# Design review: a minibinder against orotate phosphoribosyltransferase

The starting design was an 87-residue helical minibinder that lay with its first helix across orotate phosphoribosyltransferase from Synergistota. All structures and binding outcomes here are computed predictions, and experiments might show otherwise.

Target sequence: MIENQEELRRRLEESGALQQGHFALSSGLHSGYYMQCALFLRFPGNASFAGKLLADSVRVLKPDFIVSPALGGLIVGHEVARHLCVPFIFCERREGLMQLKRFPHPDSGRFVVVEDVITTGGSSLETARVILSKGKVFWAATACIVDRSDGNACLPEPLISLWNVSFPNYSPEDCPYCKQGIPLTRPGSRNS

Starting binder: NKYYDAEFALRELRDLLFFLKYFIQKEEIDNEIINEIINELNEKLDEAEEKGLVDPEILKEMRAELKELTEAASKRPGFVFIPKSDQ

Here is the predicted structure of the unmutated complex.
């Protein structure tokens, strides 16, 4: 349990998916951390590691299929489905609207929504709504590698995560890293 | 084939209320989607009452919440609630 979280954190750091520093977020707030799970998931060994742990956590819920929002959930979602030996489908956003475009709509069954990172729960909620709009389907849970919601995910069904983490955000005038003189970076920038 | 029991009916209603609450705050969500959720809630509340699936006091609370959310939705630009019976 704790050993799995330490190994997950180590892999997140080693892959560059979790970085410590001084970051300017798109919101205008500052953070001491930056997270991009795609950097972790690009390694199949990491994807299999996270996928197996999540699959083991949700197996008791007896999901008949896994669904993820694209793009962030594609790799880990498929890994979870693979370890459970169930189908994987995905929703994608088109013109701001979450949609199931590439698959026949499920008529029945239990599903788990799988994501890489949960911040607000919005993408999971939109994905679940799409699946629930037809048929006799049951939303058993949402599962993710990292829960960054700080306990505030707006989800009506259980949320299962491998790691709960809270990264404090600061206004520029209250930021301790600004006060320490640590250089500010913009996450996701392609400066090099 | 009926797979709904009291627990499933309650979860379905709770999920729909969550969806409504979330979507009425999103500018990018079409008012038609808001209408669909409200109509589905009314239908499922009526069904749960008719079949005795949910405690009447819980249903009363959910109908009150739906009324409040429908009023909140009416503040959206261009929103008009269109009951399914009027289509």
């Amino acid at each position: 349990m704790i050993e799995n979280q330490e190994e997950l954190r180590r892999r997140l750091e080693e892959s560059g998916a979790l970085q410590q520093g001084h970051f300017a977020l798109s919101s205008g707030l500052h953070s001491g951390y930056y997270m991009q799970c795609a950097l972790f998931l690009r390694f199949p060994g990491n994807a299999s590691f996270a996928g197996k742990l999540l699959a083991d956590s949700v197996r008791v819920l007896k999901p008949d299929f896994i669904v993820s929002p694209a793009l962030g959930g594609l790799i880990v979602g498929h890994e979870v489905a693979r370890h459970l030996c169930v189908p994987f489908i995905f929703c994608e956003r088109r013109e701001g609207l979450m949609q199931l475009k590439r698959f026949p709509h499920p008529d029945s069954g239990r599903f788990v929504v799988v994501e890489d990172v949960i911040t607000t729960g919005g993408s999971s909620l939109e994905t679940a709504r799409v699946i629930l709009s037809k048929g006799k389907v049951f939303w058993a849970a949402t599962a993710c590698i990292v829960d960054r919601s700080d306990g505030n995910a707006c989800l009506p069904e259980p949320l299962i995560s491998l790691w709960n983490v809270s990264f404090p955000n600061y206004s520029p005038e209250d930021c301790p890293y600004c006060k320490q003189g640590i250089p500010l970076t913009r996450p996701g920038s392609r400066n090099s | 084939n009926k797979y709904y029991d009291a627990e499933f009916a309650l979860r379905e209603l709770r999920d729909l209320l969550f969806f409504l609450k979330y979507f009425i705050q999103k500018e990018e969500i079409d008012n038609e989607i808001i209408n669909e959720i409200i109509n589905e809630l009314n239908e499922k509340l009526d069904e749960a009452e008719e079949k005795g699936l949910v405690d009447p006091e819980i249903l009363k609370e959910m109908r009150a919440e739906l009324k409040e959310l429908t009023e909140a939705a009416s503040k959206r630009p261009g929103f008009v609630f269109i009951p399914k019976s009027d289509q």

Binder residues are numbered up to 87, and every higher number belongs to the target. Early in helix 1, binder F8 and R11 rested on target F138. R11 also hydrogen-bonded to the W139 backbone and, like R14, formed a salt bridge with E157. D15 lay against W139, P156 and the similarly charged E157.

Farther along, binder F18 covered target C154 to P156, while F19, Y22 and F23 met the target helix running through G122 to L132. From helix 2, I33 reached target L97 and E40 paired with R129.

## The middle of helix 1 and the target helix

Step 1 was F18V/I33E. Binder F18 had touched target C154, L155 and P156, and I33 had touched L97. Relative to the starting design, the pair made the predicted interaction much stronger and gave a new lead. V18 sat against L125 and P156, E33 formed a salt bridge with R129, and binder I29 took over the L97 contact. Both the added charge pairing and the more compact side chain may have helped, but their shares could not be separated.

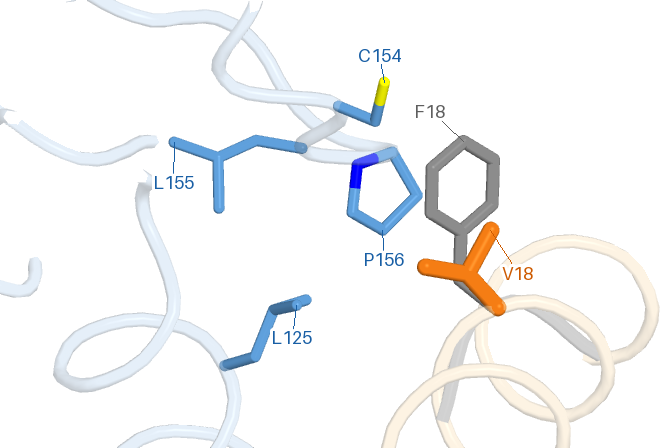
F18V is shown beside target L125, C154, L155 and P156, with the old side chain gray, the new one orange and target residues blue. These views use one predicted model apiece and draw its polar contacts as dashes; the text counts only contacts that most of the models share.

Step 2, F19Q/F23E, replaced the ring covering target L125, A128, R129, L132 and W139 and the ring lying on E126 and R129. With these edits present, the binder's modelled hold loosened greatly. No reliable bound arrangement emerged, and the current lead stayed. The polar replacements probably gave up nonpolar packing, and E23 may also have been repelled by E126.

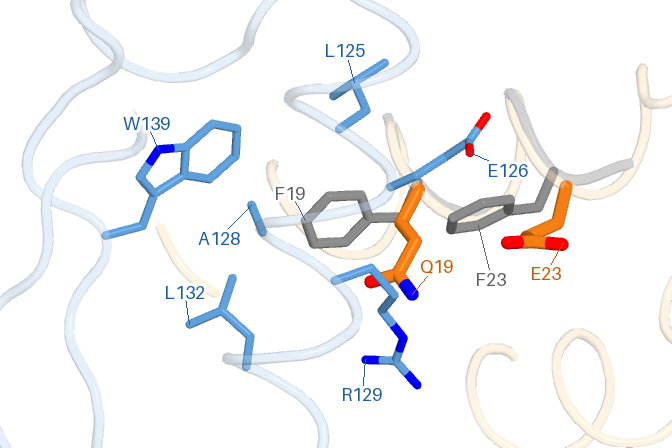
F19Q/F23E is overlaid on the earlier design's pose near target L125, E126, R129 and W139.

In step 3, L16E/F23M, binder L16 had only grazed target R129, while F23 had rested on E126 and R129. Computationally, this variant bound very unfavorably compared with the current lead. Its placement was uncertain. A charge at position 16 may have disturbed the binder's own packing, or methionine may have been a poor substitute for a flat ring.

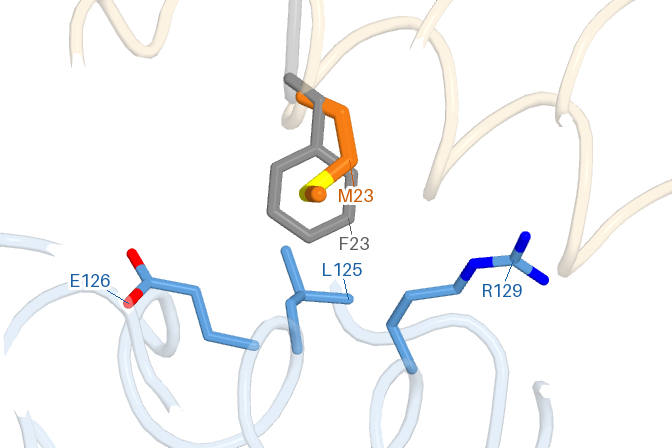
F23M is superimposed on the earlier design's pose beside target L125, E126 and R129.

Step 4, V18Y/K26N, changed the valine against target L125 and P156 and a loop lysine that brushed E126. With this modification, predicted affinity fell. Y18 touched C154, L155 and P156, as the original phenylalanine had, but binder R11, D15 and I29 lost their packing against E157, P156 and L97, respectively. A large ring here may have kept the rest of the binder from seating closely.

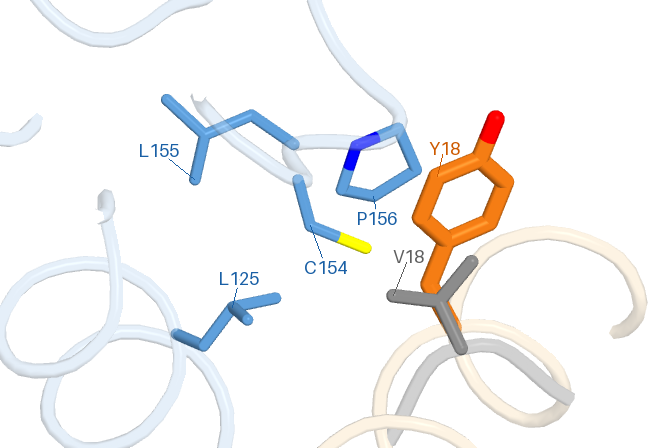
V18Y appears with target L125, C154, L155 and P156.

Step 5 was F19I/E27P. Binder F19 had spanned target L125, A128, R129, L132 and W139, whereas loop residue E27 had no lasting contact. The edits made the predicted interaction stronger than the current lead's and were carried forward. I19 kept L125, A128 and R129, and F8 extended onto target K136 and V137, although R11 lost its hydrogen bond to W139 and V18 left L125. The contacts did not clearly explain the gain. Isoleucine may have fitted better, or P27, which stayed off the target, may have stiffened the loop.

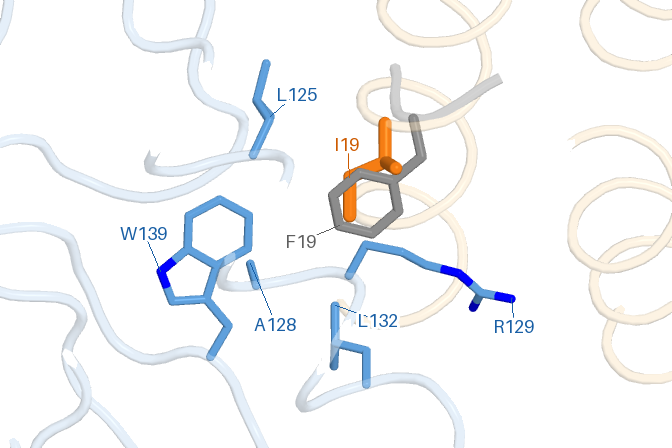
F19I is shown among target L125, A128, R129, L132 and W139.

## Around target W139, P156 and R129

Step 6, D15I/I37E, replaced the aspartate against target W139, P156 and E157 and the isoleucine lying on R129. Once these were in place, the predicted hold loosened sharply. I15 still touched W139 and P156, and E37 formed a salt bridge with R129. However, binder R11 traded its E157 salt bridge for backbone hydrogen bonds, V18 left P156, and F23 left E126. Those losses may have outweighed what looked locally like better charge matching.

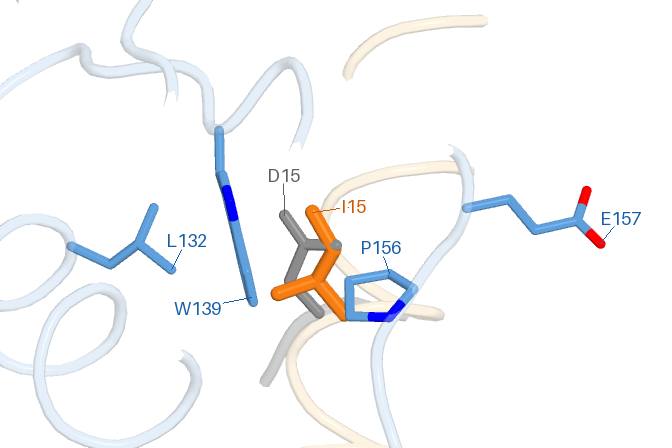
D15I appears beside target L132, W139, P156 and E157.

Step 7 combined F8Q/D15Y/E40S. Binder F8 had covered target K136 to F138, D15 had met W139, P156 and E157, and E40 had paired with R129. The variant was computed to bind far less favorably than the current lead, and no dependable pose was found. Losing the ring, crowding position 15 and removing the salt bridge were all plausible causes.

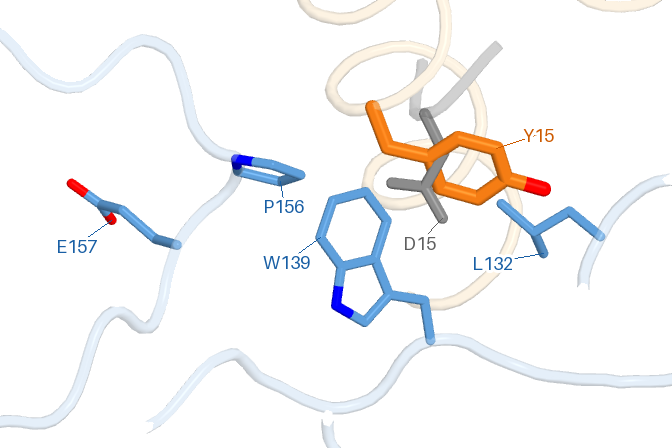
D15Y is drawn with target L132, W139, P156 and E157.

Step 8 was D15E/L16F/I19P. Binder D15 had lain on target W139, P156 and E157, L16 had skimmed R129 and L132, and I19 had met L125, A128 and R129. Through these edits, predicted affinity fell steeply, and the binder's position was left unresolved. Proline was the likeliest culprit, since it breaks backbone hydrogen bonding within a helix, though its enlarged neighbors may have contributed.

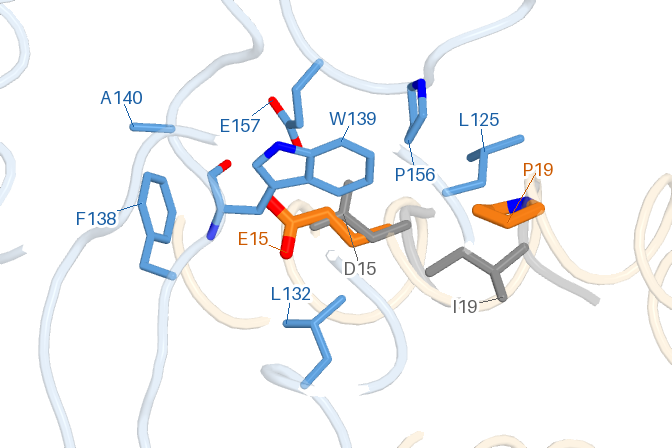
D15E/I19P is laid over the earlier design's pose near target L125, W139, P156 and E157.

Step 9, Y4K/V18N, changed a tyrosine with no stable target contact and the valine on target P156. Relative to the current lead, it made the modelled interaction weaker. K4 remained uninvolved, N18 still touched P156, and R11 regained its hydrogen bond to the W139 backbone. A polar amide probably suited the proline ring less well than valine did, although an indirect effect of Y4K remained possible.

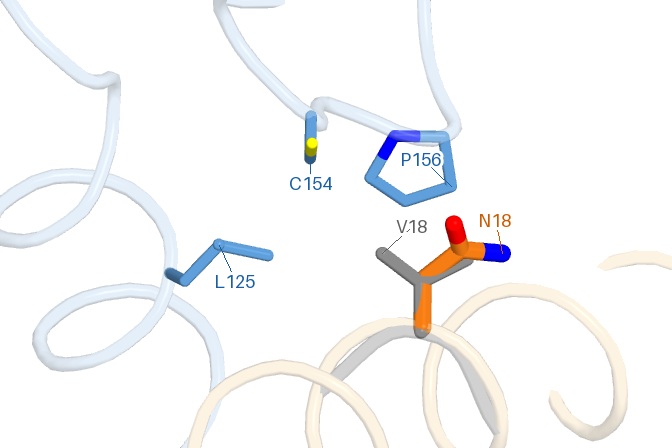
V18N is shown next to target L125, C154 and P156.

Step 10, F8I/I19V, shrank the side chain on target K136 to F138 and the one on L125, A128 and R129. With both edits present, the expected hold became much looser, and no trustworthy pose was obtained. Both replacements were hydrophobic, which suggested that size or shape also mattered in at least one of these places.

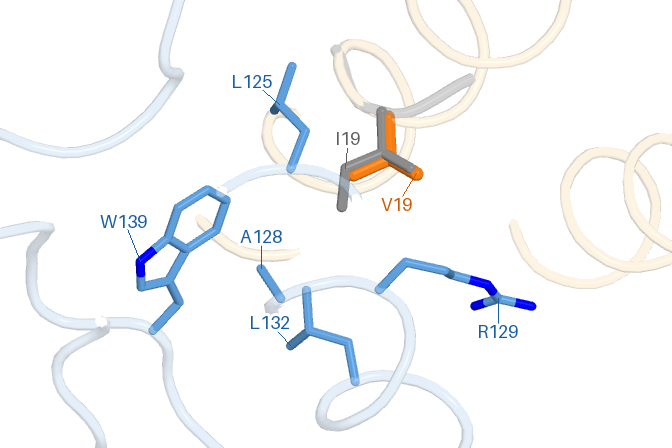
I19V is placed on the earlier design's pose with target L125, A128, R129, L132 and W139.

Step 11 was Y4W/I37K/E40R. Binder Y4 had no regular partner, I37 had leaned on target R129, and E40 had formed a salt bridge with it. Computationally, the variant bound much less favorably than the current lead. W4 found no partner either, K37 put a positive charge beside R129, and R40 hydrogen-bonded to the backbone of L132 and S133. Y22 gained a hydrogen bond to E126, but F8 left K136 and V137, and R11 lost its salt bridge. Replacing attraction to R129 with repulsion was a likely cause.

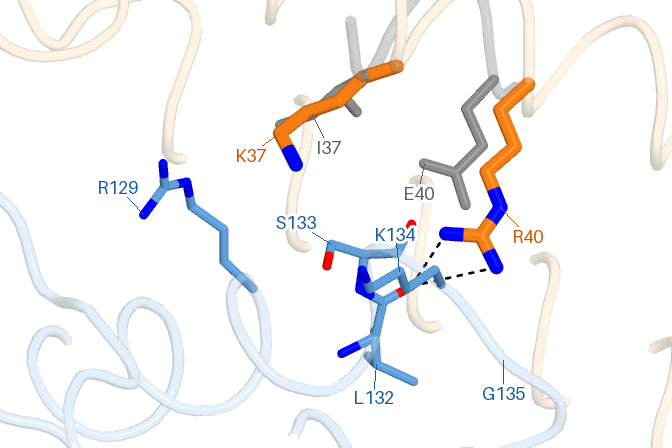
I37K/E40R appears alongside target R129, L132 and S133.

## Helix 2 near target L97, and helix 1 near target F138

Step 12 was I29Y/D30Y/S74A. Binder I29 had only brushed target E126, and neither D30 nor S74 had engaged the target consistently. With this modification, predicted affinity rose, and the variant became the current lead. Y29 lay against G96 and L97. Y30 rested on L97 and hydrogen-bonded to E126 and the G96 backbone, while A74 stayed clear of the target. Y22 also gained packing and a hydrogen bond with E126, and F8 left K136. The tyrosines probably helped by widening the interface with rings for packing and a hydroxyl for polar partners, though no edit was tested alone.

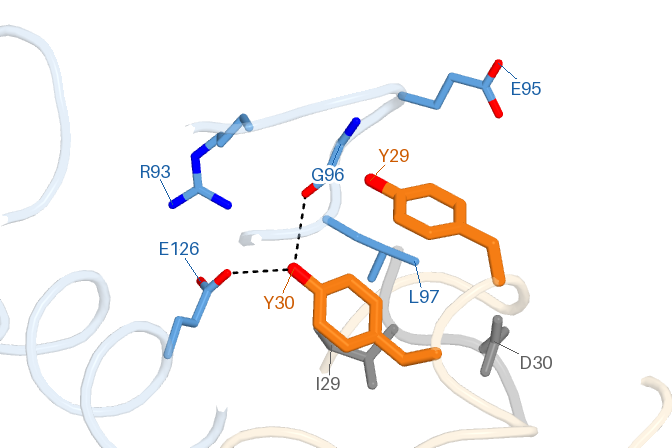
I29Y/D30Y is shown with target R93, E95, G96, L97 and E126.

Step 13 was R11M/Y30F. Binder R11 had lain on target F138 and paired with E157, and Y30 had engaged G96, L97 and E126. The edits made the predicted interaction far weaker than the current lead's. The binder shifted: M11 kept only F138, F30 merely grazed E126, and Y29 came off L97. Each replacement kept nonpolar bulk but removed a polar group, which suggested that the arginine's charge, the tyrosine's hydroxyl or both had helped fix the pose.

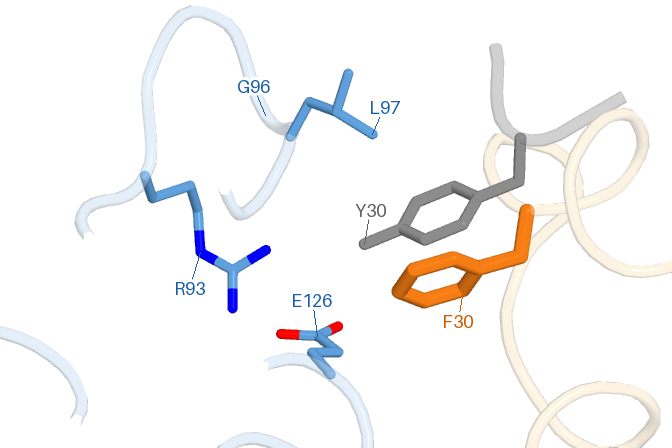
Y30F appears near target R93, G96, L97 and E126.

Step 14, F8E/K26N, replaced the ring on target F138 and the lysine that lightly touched E126. With this pair present, the modelled hold loosened greatly. E8 still reached F138, while N26 had no lasting contact. R11 exchanged its salt bridge for backbone hydrogen bonds, D15 drew away from E157, and I19 picked up W139. Glutamate was probably a poor partner for an aromatic surface, although K26N, also present in step 4, could not be cleared of blame.

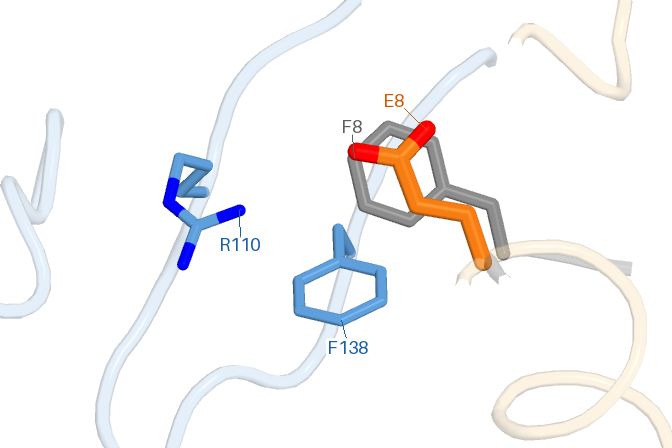
F8E is drawn beside target R110 and F138.

In step 15, R14E/Y29I, binder R14 had just skimmed target P156, and Y29 had covered G96 and L97. The variant was computed to bind very unfavorably compared with the current lead and could not be placed with confidence. E14 may have added too much negative charge near binder D15 and target E157, and isoleucine may have lacked the tyrosine's reach.

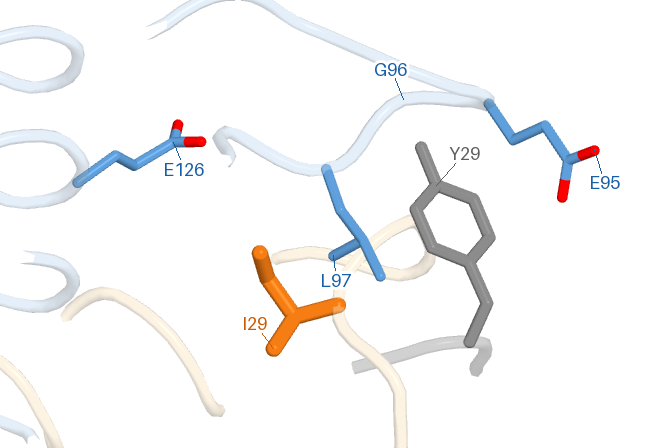
Y29I is overlaid on the earlier design's pose with target E95, G96, L97 and E126.

Step 16, D15S/Y29D, changed the aspartate against target W139, P156 and E157 and the tyrosine on G96 and L97. Through these edits, expected affinity fell. S15 kept only W139, and D29 made no stable contact. Y30 lost its hydrogen bond to E126, I19 traded L125 for W139, and R11 again swapped its salt bridge for backbone hydrogen bonds. The shorter side chains probably left both ends of the interface less well supported.

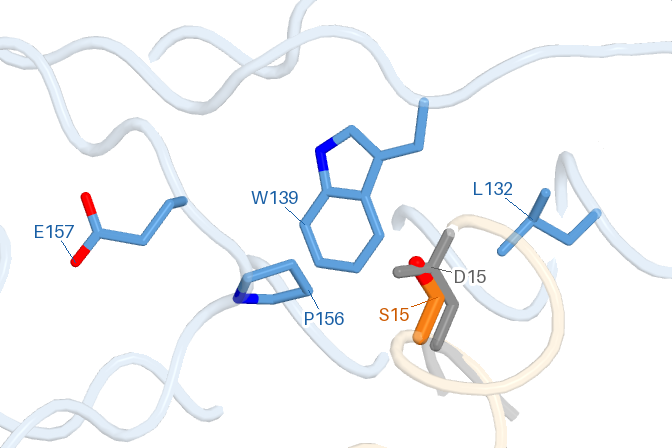
D15S is shown by target L132, W139, P156 and E157.

Step 17 was L16A/Y30M. Binder L16 had made glancing contact with target R129, and Y30 had rested on L97 while bonding to G96 and E126. Relative to the current lead, the edits made the predicted interaction much weaker. Neither new residue held on to the target. Y29 gained a hydrogen bond to E126, but binder E28 came near that same acid, and R11 lost its salt bridge. As in step 13, losing Y30 was a likely cause, though L16A may also have loosened the binder's core.

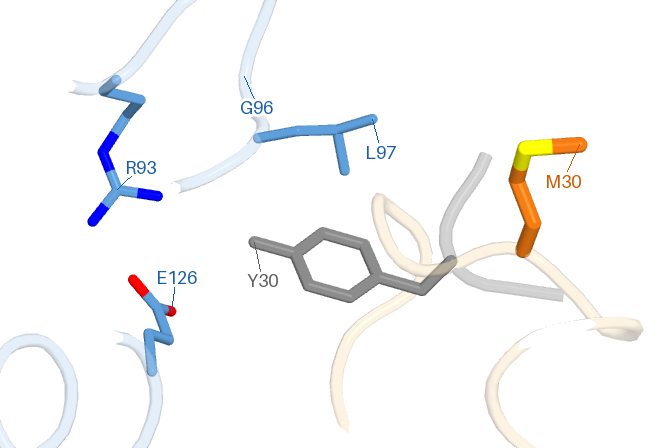
Y30M appears with target R93, G96, L97 and E126.

## The whole interface

The best design came from step 12 and carried F18V/F19I/E27P/I29Y/D30Y/I33E/S74A, accumulated in steps 1, 5 and 12. It was predicted to bind far better than the starting design, with a confidently modelled interface.

Final binder: NKYYDAEFALRELRDLLVILKYFIQKPEYYNEEINEIINELNEKLDEAEEKGLVDPEILKEMRAELKELTEAAAKRPGFVFIPKSDQ

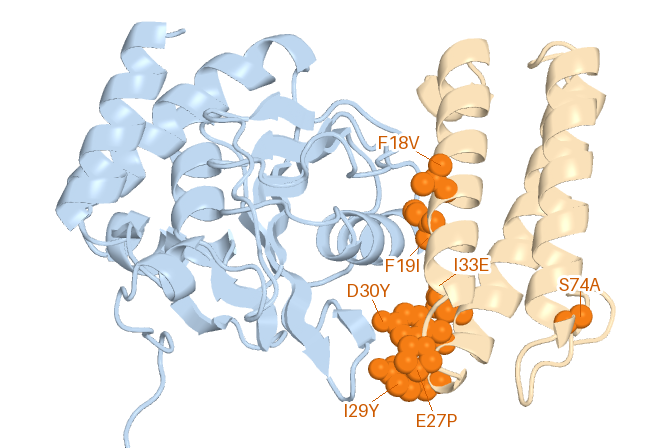
The final complex is shown with the target pale blue, the binder pale orange and side chains that differ from the start as orange spheres.

Because edits always came in groups, preferences at single positions remained inferences. At the center, the predictions favored compact hydrophobic side chains, with binder V18 on target P156 and I19 on L125 and R129. Beside them, the rings of Y22 and F23 covered the target helix, and Y22 hydrogen-bonded to E126. Target R129 was best served by acids at binder positions 33 and 40, with nonpolar I37 between them.

At one end, the predictions favored aromatic F8 on target F138, R11 paired with E157, and aspartate at position 15 despite its like-charged neighbor. At the other, they favored tyrosines at positions 29 and 30 over target G96 and L97, with Y30 supplying hydrogen bonds.

They disfavored designs with a bulky or polar residue at binder position 18, proline within helix 1, polar replacements for the interface rings, or positive charge beside target R129. Extra backbone hydrogen bonds from R11 never rescued a design that had lost its salt bridge to target E157.